# Fitting an antibody to the loops of a DUF427 protein

How does an antibody cover a greasy patch that has positive charges right beside it? That was the problem posed by this site on a DUF427 domain-containing protein from Actinomycetota. Its loops presented prolines, leucine and tryptophan, which tend to favor burial, next to arginines, which need water or a polar partner.

All structures and effects on binding described here came from a model's predictions, and none was measured.

Target sequence: MVEAAFNGHVIARSGDILIVEGNHYFPPADVEARFLKRSWLKTLCPWKGIASYYTIEVSGATGRNAAWTYRHPSPLARRIKNHVAFSGDVRVVEV

Starting antibody variable domains: VH: EVQLVQSGAEVKKPGSSVKVSCKASGGTFSNSYISWVRQAPGQGLEWMGAIIVIVDKTNYAQKFQGRVTITADESTSTAYMELSSLRSEDTAVYYCARFNIWEPETFYWGQGTLVTVSS VL: NFMLTQPHSVSESPGKTVTISCTRSSGSIKYEFVQWYQQRPGSAPTTVIYEDDKRPSGVPDRFSGSIDSSSNSASLTISGLKTEDEADYYCQSLEFFSLSMIFGGGTKLTVL

Folding the sequences together gives this model.
């Protein structure tokens, strides 16, 4: 079981984590979407595709572009489609 | 149409190395996942390793780790597989297969390269 | 890693329908797309199904692919069987964590 926490709040919890290139990818159903606000930021991974970013907002604290997802990944990265990963500003721990 | 043309058949002695080439034409070479797959006489398909060309990322089957090296040369649109410390059990047809990582399409296969390891 | 298990051989008469199974040993069959390759003797493999159920251009529509989540398997179905369909058939899926191709053991199709 792995939890992601920001500003003392658990924003994702899952036993079905995928680890890719050192990042913990949470299934979308295991993420508290209410804390994630769409960001305009996109980045390109040459083999995974276009990452779309979220800003995390919890109890007055803001984690700008602190989460990302691949909504239309390449076939090589299909397994993480719509999974959410978090930047180092989010505490990700096994519990 | 993507075409993959491999280098010719080789006869090798045990303990030596072989380097097989796979020249791609058509499509964008840098967008390739290129896999090397071998088939011993009368046997099935055995994955050896692959390269994601644009990021130069290689992965190898554990069985071949330490003996196989996969590379790509974007200037010639050619992938290479080198297998060292050859044994008689390495006698097989070696195939390259290519998949475009940005366009969902089928794998295209090279014609195969027979490598015979005998003393 | 997971394994893909196929029957060693299947046979059927011309004009009939044959189905070749491909069962995944661990993890869901739905995690990754399944491809099917046809290999005639002395030839390189060619793709007859990609992305579970899609046919490349030039592959007859009597070839179809399907996924069955309850049995954790994929199937290749060839209807209107012709003698030219006699070949070895391989299923393949991606092992995500290593980005490796996992092949089934292959099925020899005989058309009698």
């Amino acid at each position: 079981m792995v939890e992601a926490a920001f500003n003392g709040h658990v924003i994702a919890r899952s036993g079905d984590i995928l680890i890719v290139e050192g990042n913990h990818y949470f299934p979308p159903a295991d993420v508290e979407a209410r804390f994630l606000k769409r960001s305009w930021l996109k980045t390109l991974c040459p083999w995974k595709g276009i990452a779309s970013y979220y800003t995390i907002e919890v109890s007055g604290a803001t984690g700008r572009n602190a989460a990302w997802t691949y909504r239309h990944p390449s076939p090589l990265a299909r397994r993480i489609k719509n999974h959410v990963a978090f930047s180092g500003d989010v505490r990700v721990v096994e519990v | 149409e993507v075409q993959l043309v491999q280098s010719g058949a080789e006869v090798k002695k045990p303990g030596s190395s072989v380097k097989v080439s796979c020249k791609a034409s058509g499509g964008t070479f840098s967008n390739s996942y290129i896999s090397w797959v071998r088939q011993a006489p009368g046997q099935g398909l055995e994955w050896m390793g692959a390269i994601i060309v644009i990021v130069d990322k290689t992965n190898y089957a554990q069985k071949f780790q330490g003996r196989v090296t996969i590379t790509a040369d974007e200037s010639t649109s050619t992938a290479y597989m080198e297998l060292s410390s050859l044994r008689s059990e390495d006698t097989a047809v070696y195939y390259c297969a290519r998949f475009n990582i940005w366009e969902p399409e089928t794998f295209y296969w090279g014609q195969g390269t027979l490598v015979t390891v005998s003393s | 890693n997971f394994m893909l298990t196929q029957p060693h051989s299947v046979s059927e008469s011309p004009g009939k329908t044959v189905t070749i199974s491909c069962t995944r040993s661990s993890g869901s069959i739905k995690y990754e797309f399944v491809q099917w390759y046809q290999q005639r003797p002395g030839s390189a493999p060619t793709t007859v199904i990609y992305e579970d159920d899609k046919r490349p251009s030039g592959v007859p529509d009597r070839f179809s692919g399907s996924i069955d989540s309850s049995s954790n398997s994929a199937s290749l179905t060839i209807s209107g069987l012709k003698t030219e369909d006699e070949a070895d058939y391989y299923c393949q899926s991606l092992e995500f964590f290593s980005l490796s191709m996992i092949f089934g053991g292959g099925t020899k199709l005989t058309v009698l």

HC and LC mark the antibody's heavy and light chains, and CDRs are its binding loops. Numbering runs sequentially along each chain and follows no antibody scheme.

## Trial 1: LC K to Y at position 30

LC K30, in CDR-L1, only grazed target R78. With tyrosine in its place, the variant underperformed the starting design in silico and was dropped. The new side chain could not be placed reliably, so the contacts offered no explanation.

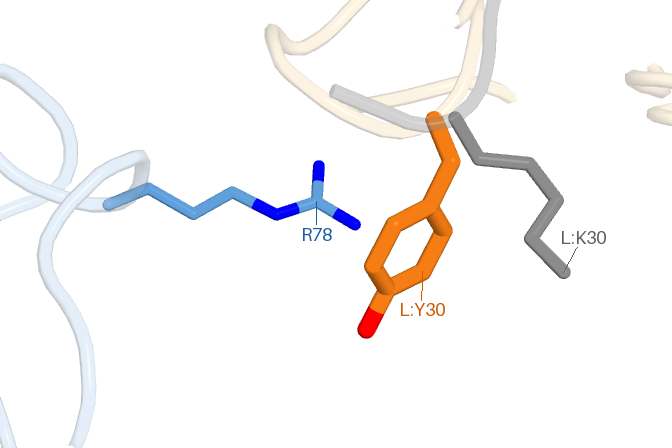
LC K to Y at position 30 near target R78, with the old side chain in gray, the new one in orange and the target in blue. The close-ups each come from a single predicted structure, whose polar contacts are dashed; some don't hold up in repeat predictions, and the text doesn't count them.

## Trial 2: LC F to Y at position 33

This mutation added a hydroxyl to LC F33, a CDR-L1 ring resting against target R78. The modelled interface improved, and the tyrosine was carried forward.

LC Y33 touched target P75 as well as R78. Elsewhere, LC D52 formed a salt bridge with target R78, and HC W102 gained a hydrogen bond to the backbone of target P46. The more polar ring may have suited this partly charged spot and helped the surrounding loops settle.

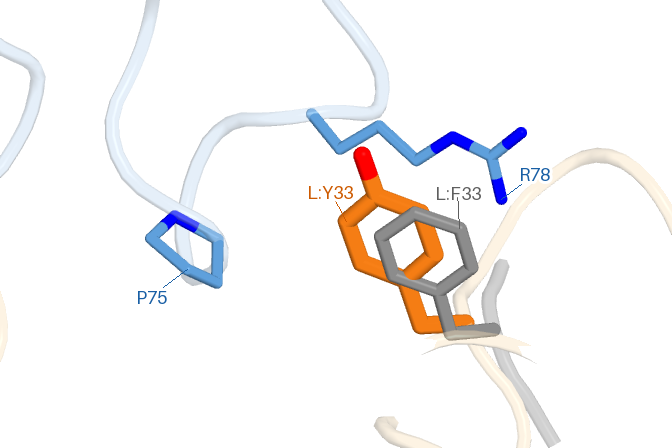
LC F to Y at position 33, with target P75 and R78.

## Trial 3: LC E to S at position 32

LC E32 sat in CDR-L1 at the fringe of target R78 and R79. The serine variant was expected to be a weaker binder than the best design so far and was set aside.

Serine kept only a faint contact with target R78, although HC W102 picked up target L44. Glutamate's negative charge may have attracted the arginines even without close packing.

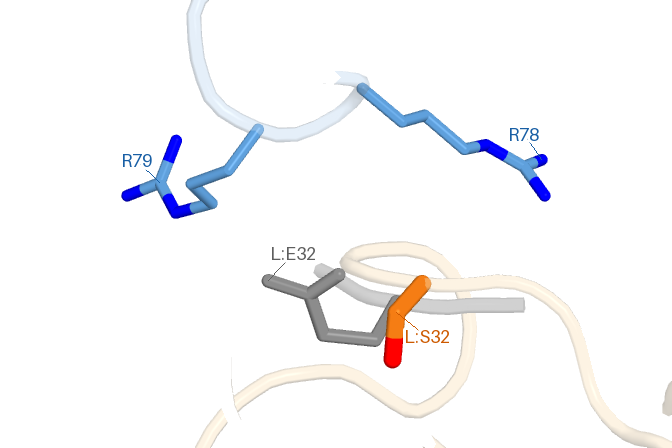
LC E to S at position 32, with target R78 and R79.

## Trial 4: LC Y to T at position 31

Next door, LC Y31 lay against target R79. When threonine replaced it, the modelled interface deteriorated sharply, so tyrosine stayed.

The threonine's placement was uncertain. Plausibly, a short, branched side chain could not replace the broad face that an aromatic ring offers an arginine.

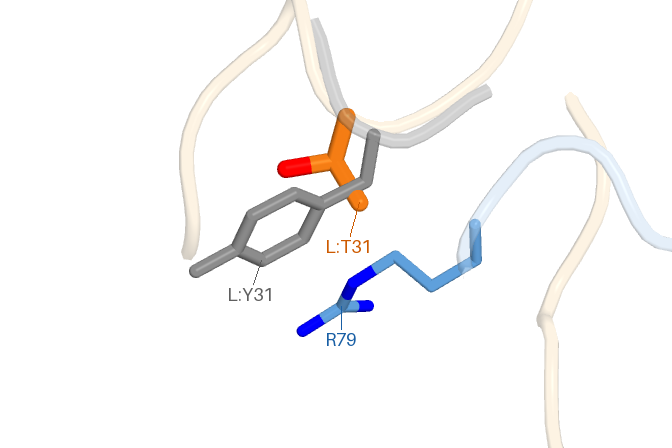
LC Y to T at position 31, beside target R79.

## Trial 5: HC W to M at position 102 and LC L to I at position 94

HC W102, in CDR-H3, contacted target P46, W47, G49 and S74 and hydrogen-bonded to the P46 backbone. LC L94, in CDR-L3, touched target L76. With methionine and isoleucine in their respective places, the variant outperformed the best design so far in silico, and both mutations were kept.

HC M102 lay against target L44 and P46, without the hydrogen bond. Target L76 stayed in contact with LC position 94, gained LC F96 and lost HC I52. Repacking around that leucine may have helped, but this trial alone could not separate the mutations.

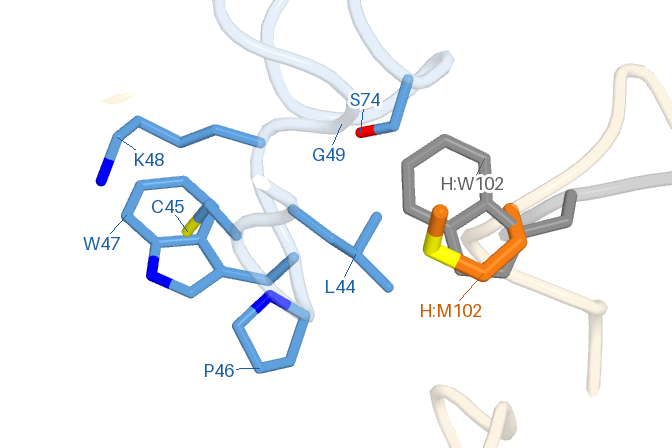
HC W to M at position 102, with target L44 through G49 and S74.

## Trial 6: HC M to W at position 102

Tryptophan returned in place of HC M102, which had touched target L44 and P46. The variant performed about the same in silico, so methionine remained.

The ring contacted target L44, C45, P46 and G49 and restored the backbone hydrogen bond, while LC F96 lost target L76. Since either residue served at HC position 102, the previous gain probably came from LC I94.

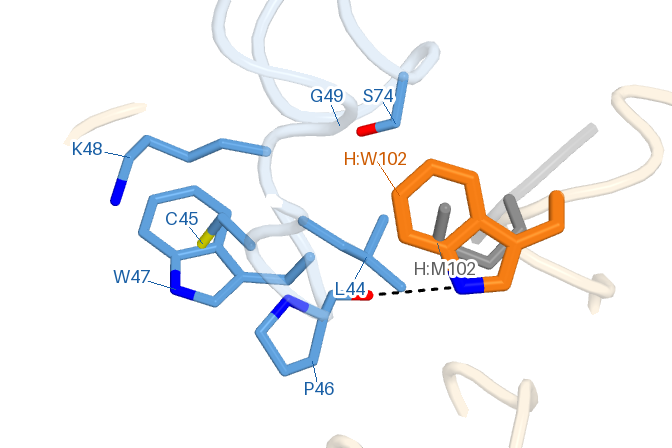
HC M to W at position 102, with target L44 through G49 and S74.

## Trial 7: LC F to Y at position 97

LC F97, in CDR-L3, leaned on L18 in a target strand. Changing it to tyrosine gave a predicted weaker binder, which was not kept.

LC Y97 merely brushed target L18, I19 and V20, and LC F96 lost target L76. The hydroxyl was probably a poor match for these nonpolar side chains, which cannot replace its hydrogen bonds to water.

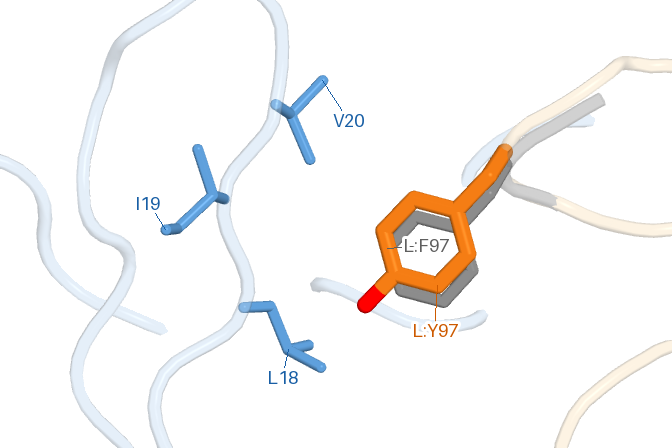
LC F to Y at position 97, with target L18, I19 and V20.

## Trial 8: LC F to L at position 97

The same phenylalanine, against target L18, was changed to leucine. Expected binding was essentially unchanged, and LC F97 was retained.

Leucine preserved the contact with target L18, while HC V55 gained one with target W47. Taken with the tyrosine result, this suggested that nonpolar character mattered more here than a ring.

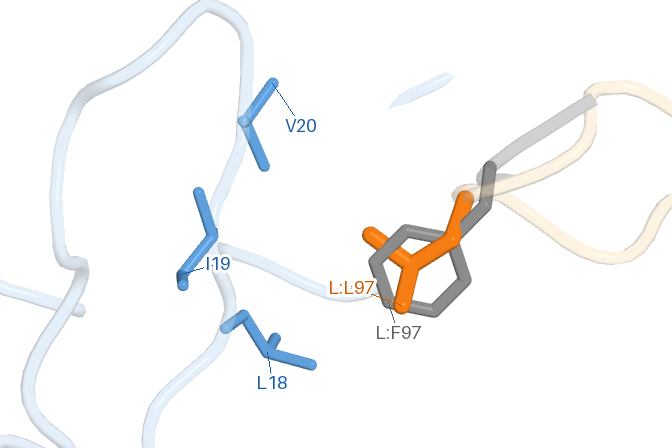
LC F to L at position 97, with target L18, I19 and V20.

## Trial 9: HC E to M at position 105

HC E105, in CDR-H3, had no consistent contact with the target. Methionine improved the modelled interface, making this the best design so far.

HC M105 reached target P75 and L76. HC I52 also regained target L76, and the backbone of HC I101 hydrogen-bonded to target S74. A flexible, nonpolar chain likely covered this greasy loop where a charged one would have been costly to bury.

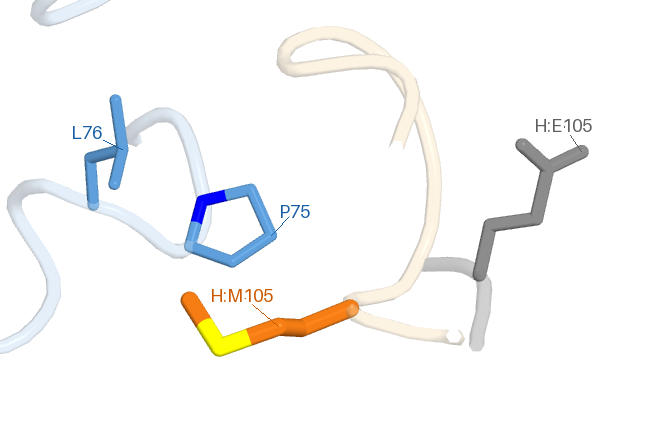
HC E to M at position 105 near target P75 and L76, with the old binder laid onto the new pose.

## Trial 10: LC Y to E at position 31

This mutation exchanged the LC Y31 ring, lying on target R79, for a negative charge. The variant underperformed in silico and was discarded.

Glutamate touched target R79 and formed a salt bridge with it, but LC I94 and LC F96 both lost target L76. The charge pair apparently did not make up for the missing ring and looser packing nearby.

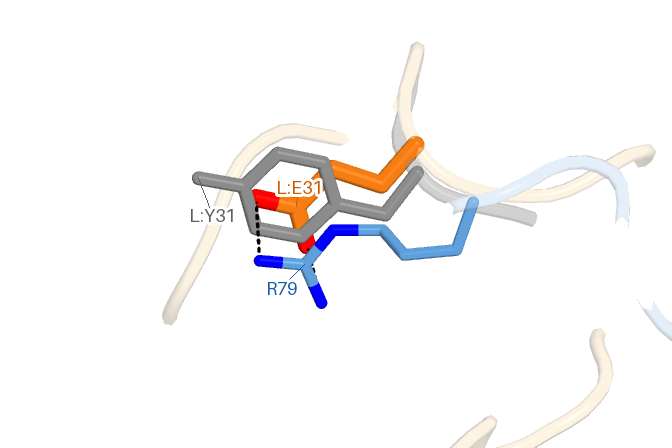
LC Y to E at position 31, beside target R79.

## Trial 11: LC Y to L at position 31

Leucine was tried next in place of LC Y31, opposite target R79. Binding was expected to be weaker, and tyrosine again stayed.

LC L31 still met target R79, while LC I94 lost target L76. With threonine, glutamate and leucine all falling short, the likely preference was for a flat aromatic surface against the arginine.

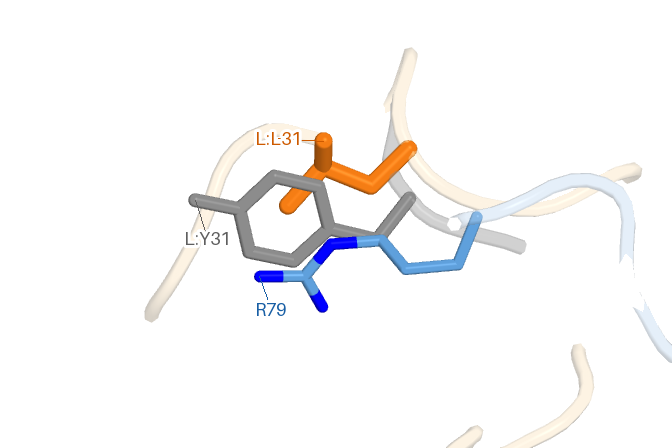
LC Y to L at position 31, beside target R79.

## Trial 12: HC I to F at position 52 and HC M to L at position 105

HC I52, in CDR-H2, touched target W47 and L76, and HC M105 covered target P75 and L76. With phenylalanine and leucine substituted respectively, the modelled interface deteriorated. Neither mutation was kept.

HC F52 held the same partners, but HC L105 reached only target P75. HC Y33 and HC I101 lost target L76, and HC F99 lost target P75. New contacts linked HC I101 to target P46 and HC M102 to target L44. Packing seemed to shift toward the other target loop, though either mutation could have been responsible.

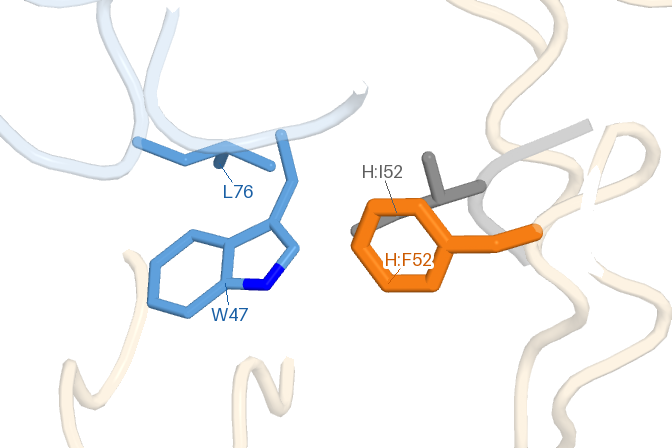
HC I to F at position 52, with target W47 and L76.

## Trial 13: LC E to V at position 51

LC E51, in CDR-L2, made only glancing contact with target P75. The valine variant underperformed the best design so far in silico and went no further.

Valine found no stable partner, and HC I101 lost both its hydrogen bond to target S74 and its contact with target L76. The glutamate may have helped indirectly by supporting CDR-H3.

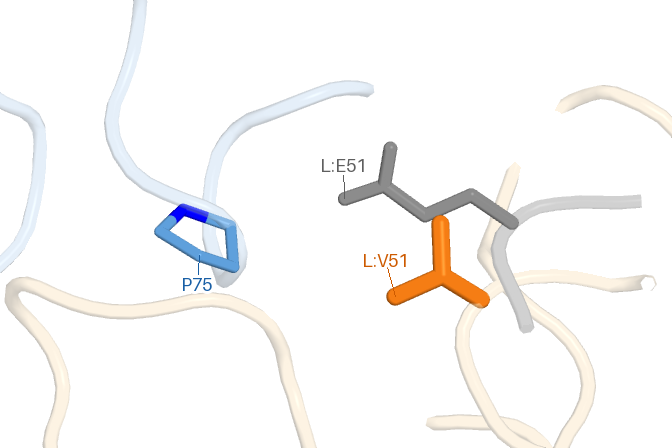
LC E to V at position 51, near target P75.

## Trial 14: HC Y to F at position 33

This mutation removed the hydroxyl from HC Y33, a CDR-H1 residue set against target L76. The modelled interface held steady, and tyrosine was left in place. Phenylalanine made the same contact, suggesting that the ring did the work.

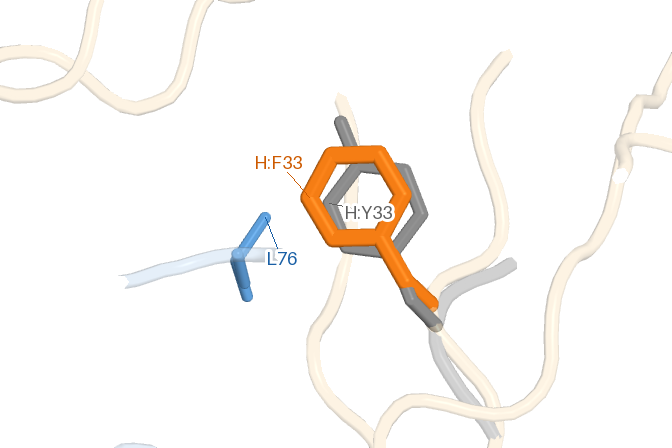
HC Y to F at position 33, beside target L76.

## Trial 15: LC Y to H at position 33

LC Y33 spanned target P75 and R78. Histidine there was expected to make a weaker binder and was not adopted.

LC H33 touched target R78 and hydrogen-bonded to it, but no longer reached P75. HC I101 and HC M105 lost target L76, and the HC I101 hydrogen bond to target S74 disappeared. Of the rings tried here, only tyrosine bridged the proline and arginine, which may explain its advantage.

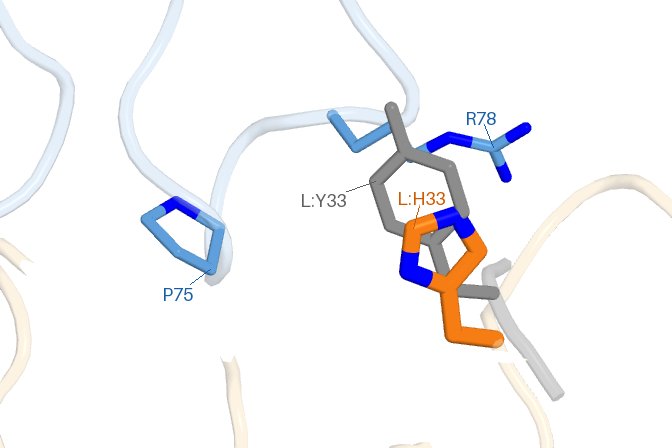
LC Y to H at position 33, with target P75 and R78.

## What this target wants from a binder

The best design overall came from trial 9 and far outperformed the start in silico. It carried LC F to Y at position 33, LC L to I at position 94, HC W to M at position 102 and HC E to M at position 105.

Final sequences: VH: EVQLVQSGAEVKKPGSSVKVSCKASGGTFSNSYISWVRQAPGQGLEWMGAIIVIVDKTNYAQKFQGRVTITADESTSTAYMELSSLRSEDTAVYYCARFNIMEPMTFYWGQGTLVTVSS VL: NFMLTQPHSVSESPGKTVTISCTRSSGSIKYEYVQWYQQRPGSAPTTVIYEDDKRPSGVPDRFSGSIDSSSNSASLTISGLKTEDEADYYCQSIEFFSLSMIFGGGTKLTVL

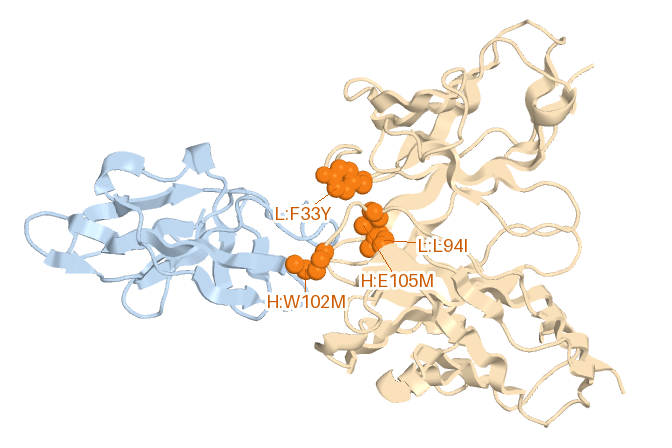
The final complex, with the target in pale blue, the binder in pale orange and side chains that differ from the start as orange spheres.

Its confidently predicted interface centered on target P75 and L76, with W47 alongside. The predictions favored nonpolar or aromatic side chains around this core: HC Y33, I52, F99, I101 and M105, and LC I94, F96 and L99. HC I54 and V55 covered target P46. Some positions allowed a choice: tyrosine or phenylalanine at HC 33, methionine or tryptophan at HC 102, and phenylalanine or leucine at LC 97.

At the charged edge, the predictions favored LC Y31 against target R79 and LC Y33 across target P75 and R78. Target R78 also made a salt bridge with LC D52 and a backbone hydrogen bond with LC K30.

The modelled results argued against shrinking those tyrosines, adding a hydroxyl at LC 97, or assuming that LC K30, E32 and E51 were expendable because their contacts were light. They also disfavored gaining a salt bridge or hydrogen bond at the expense of packing around target L76.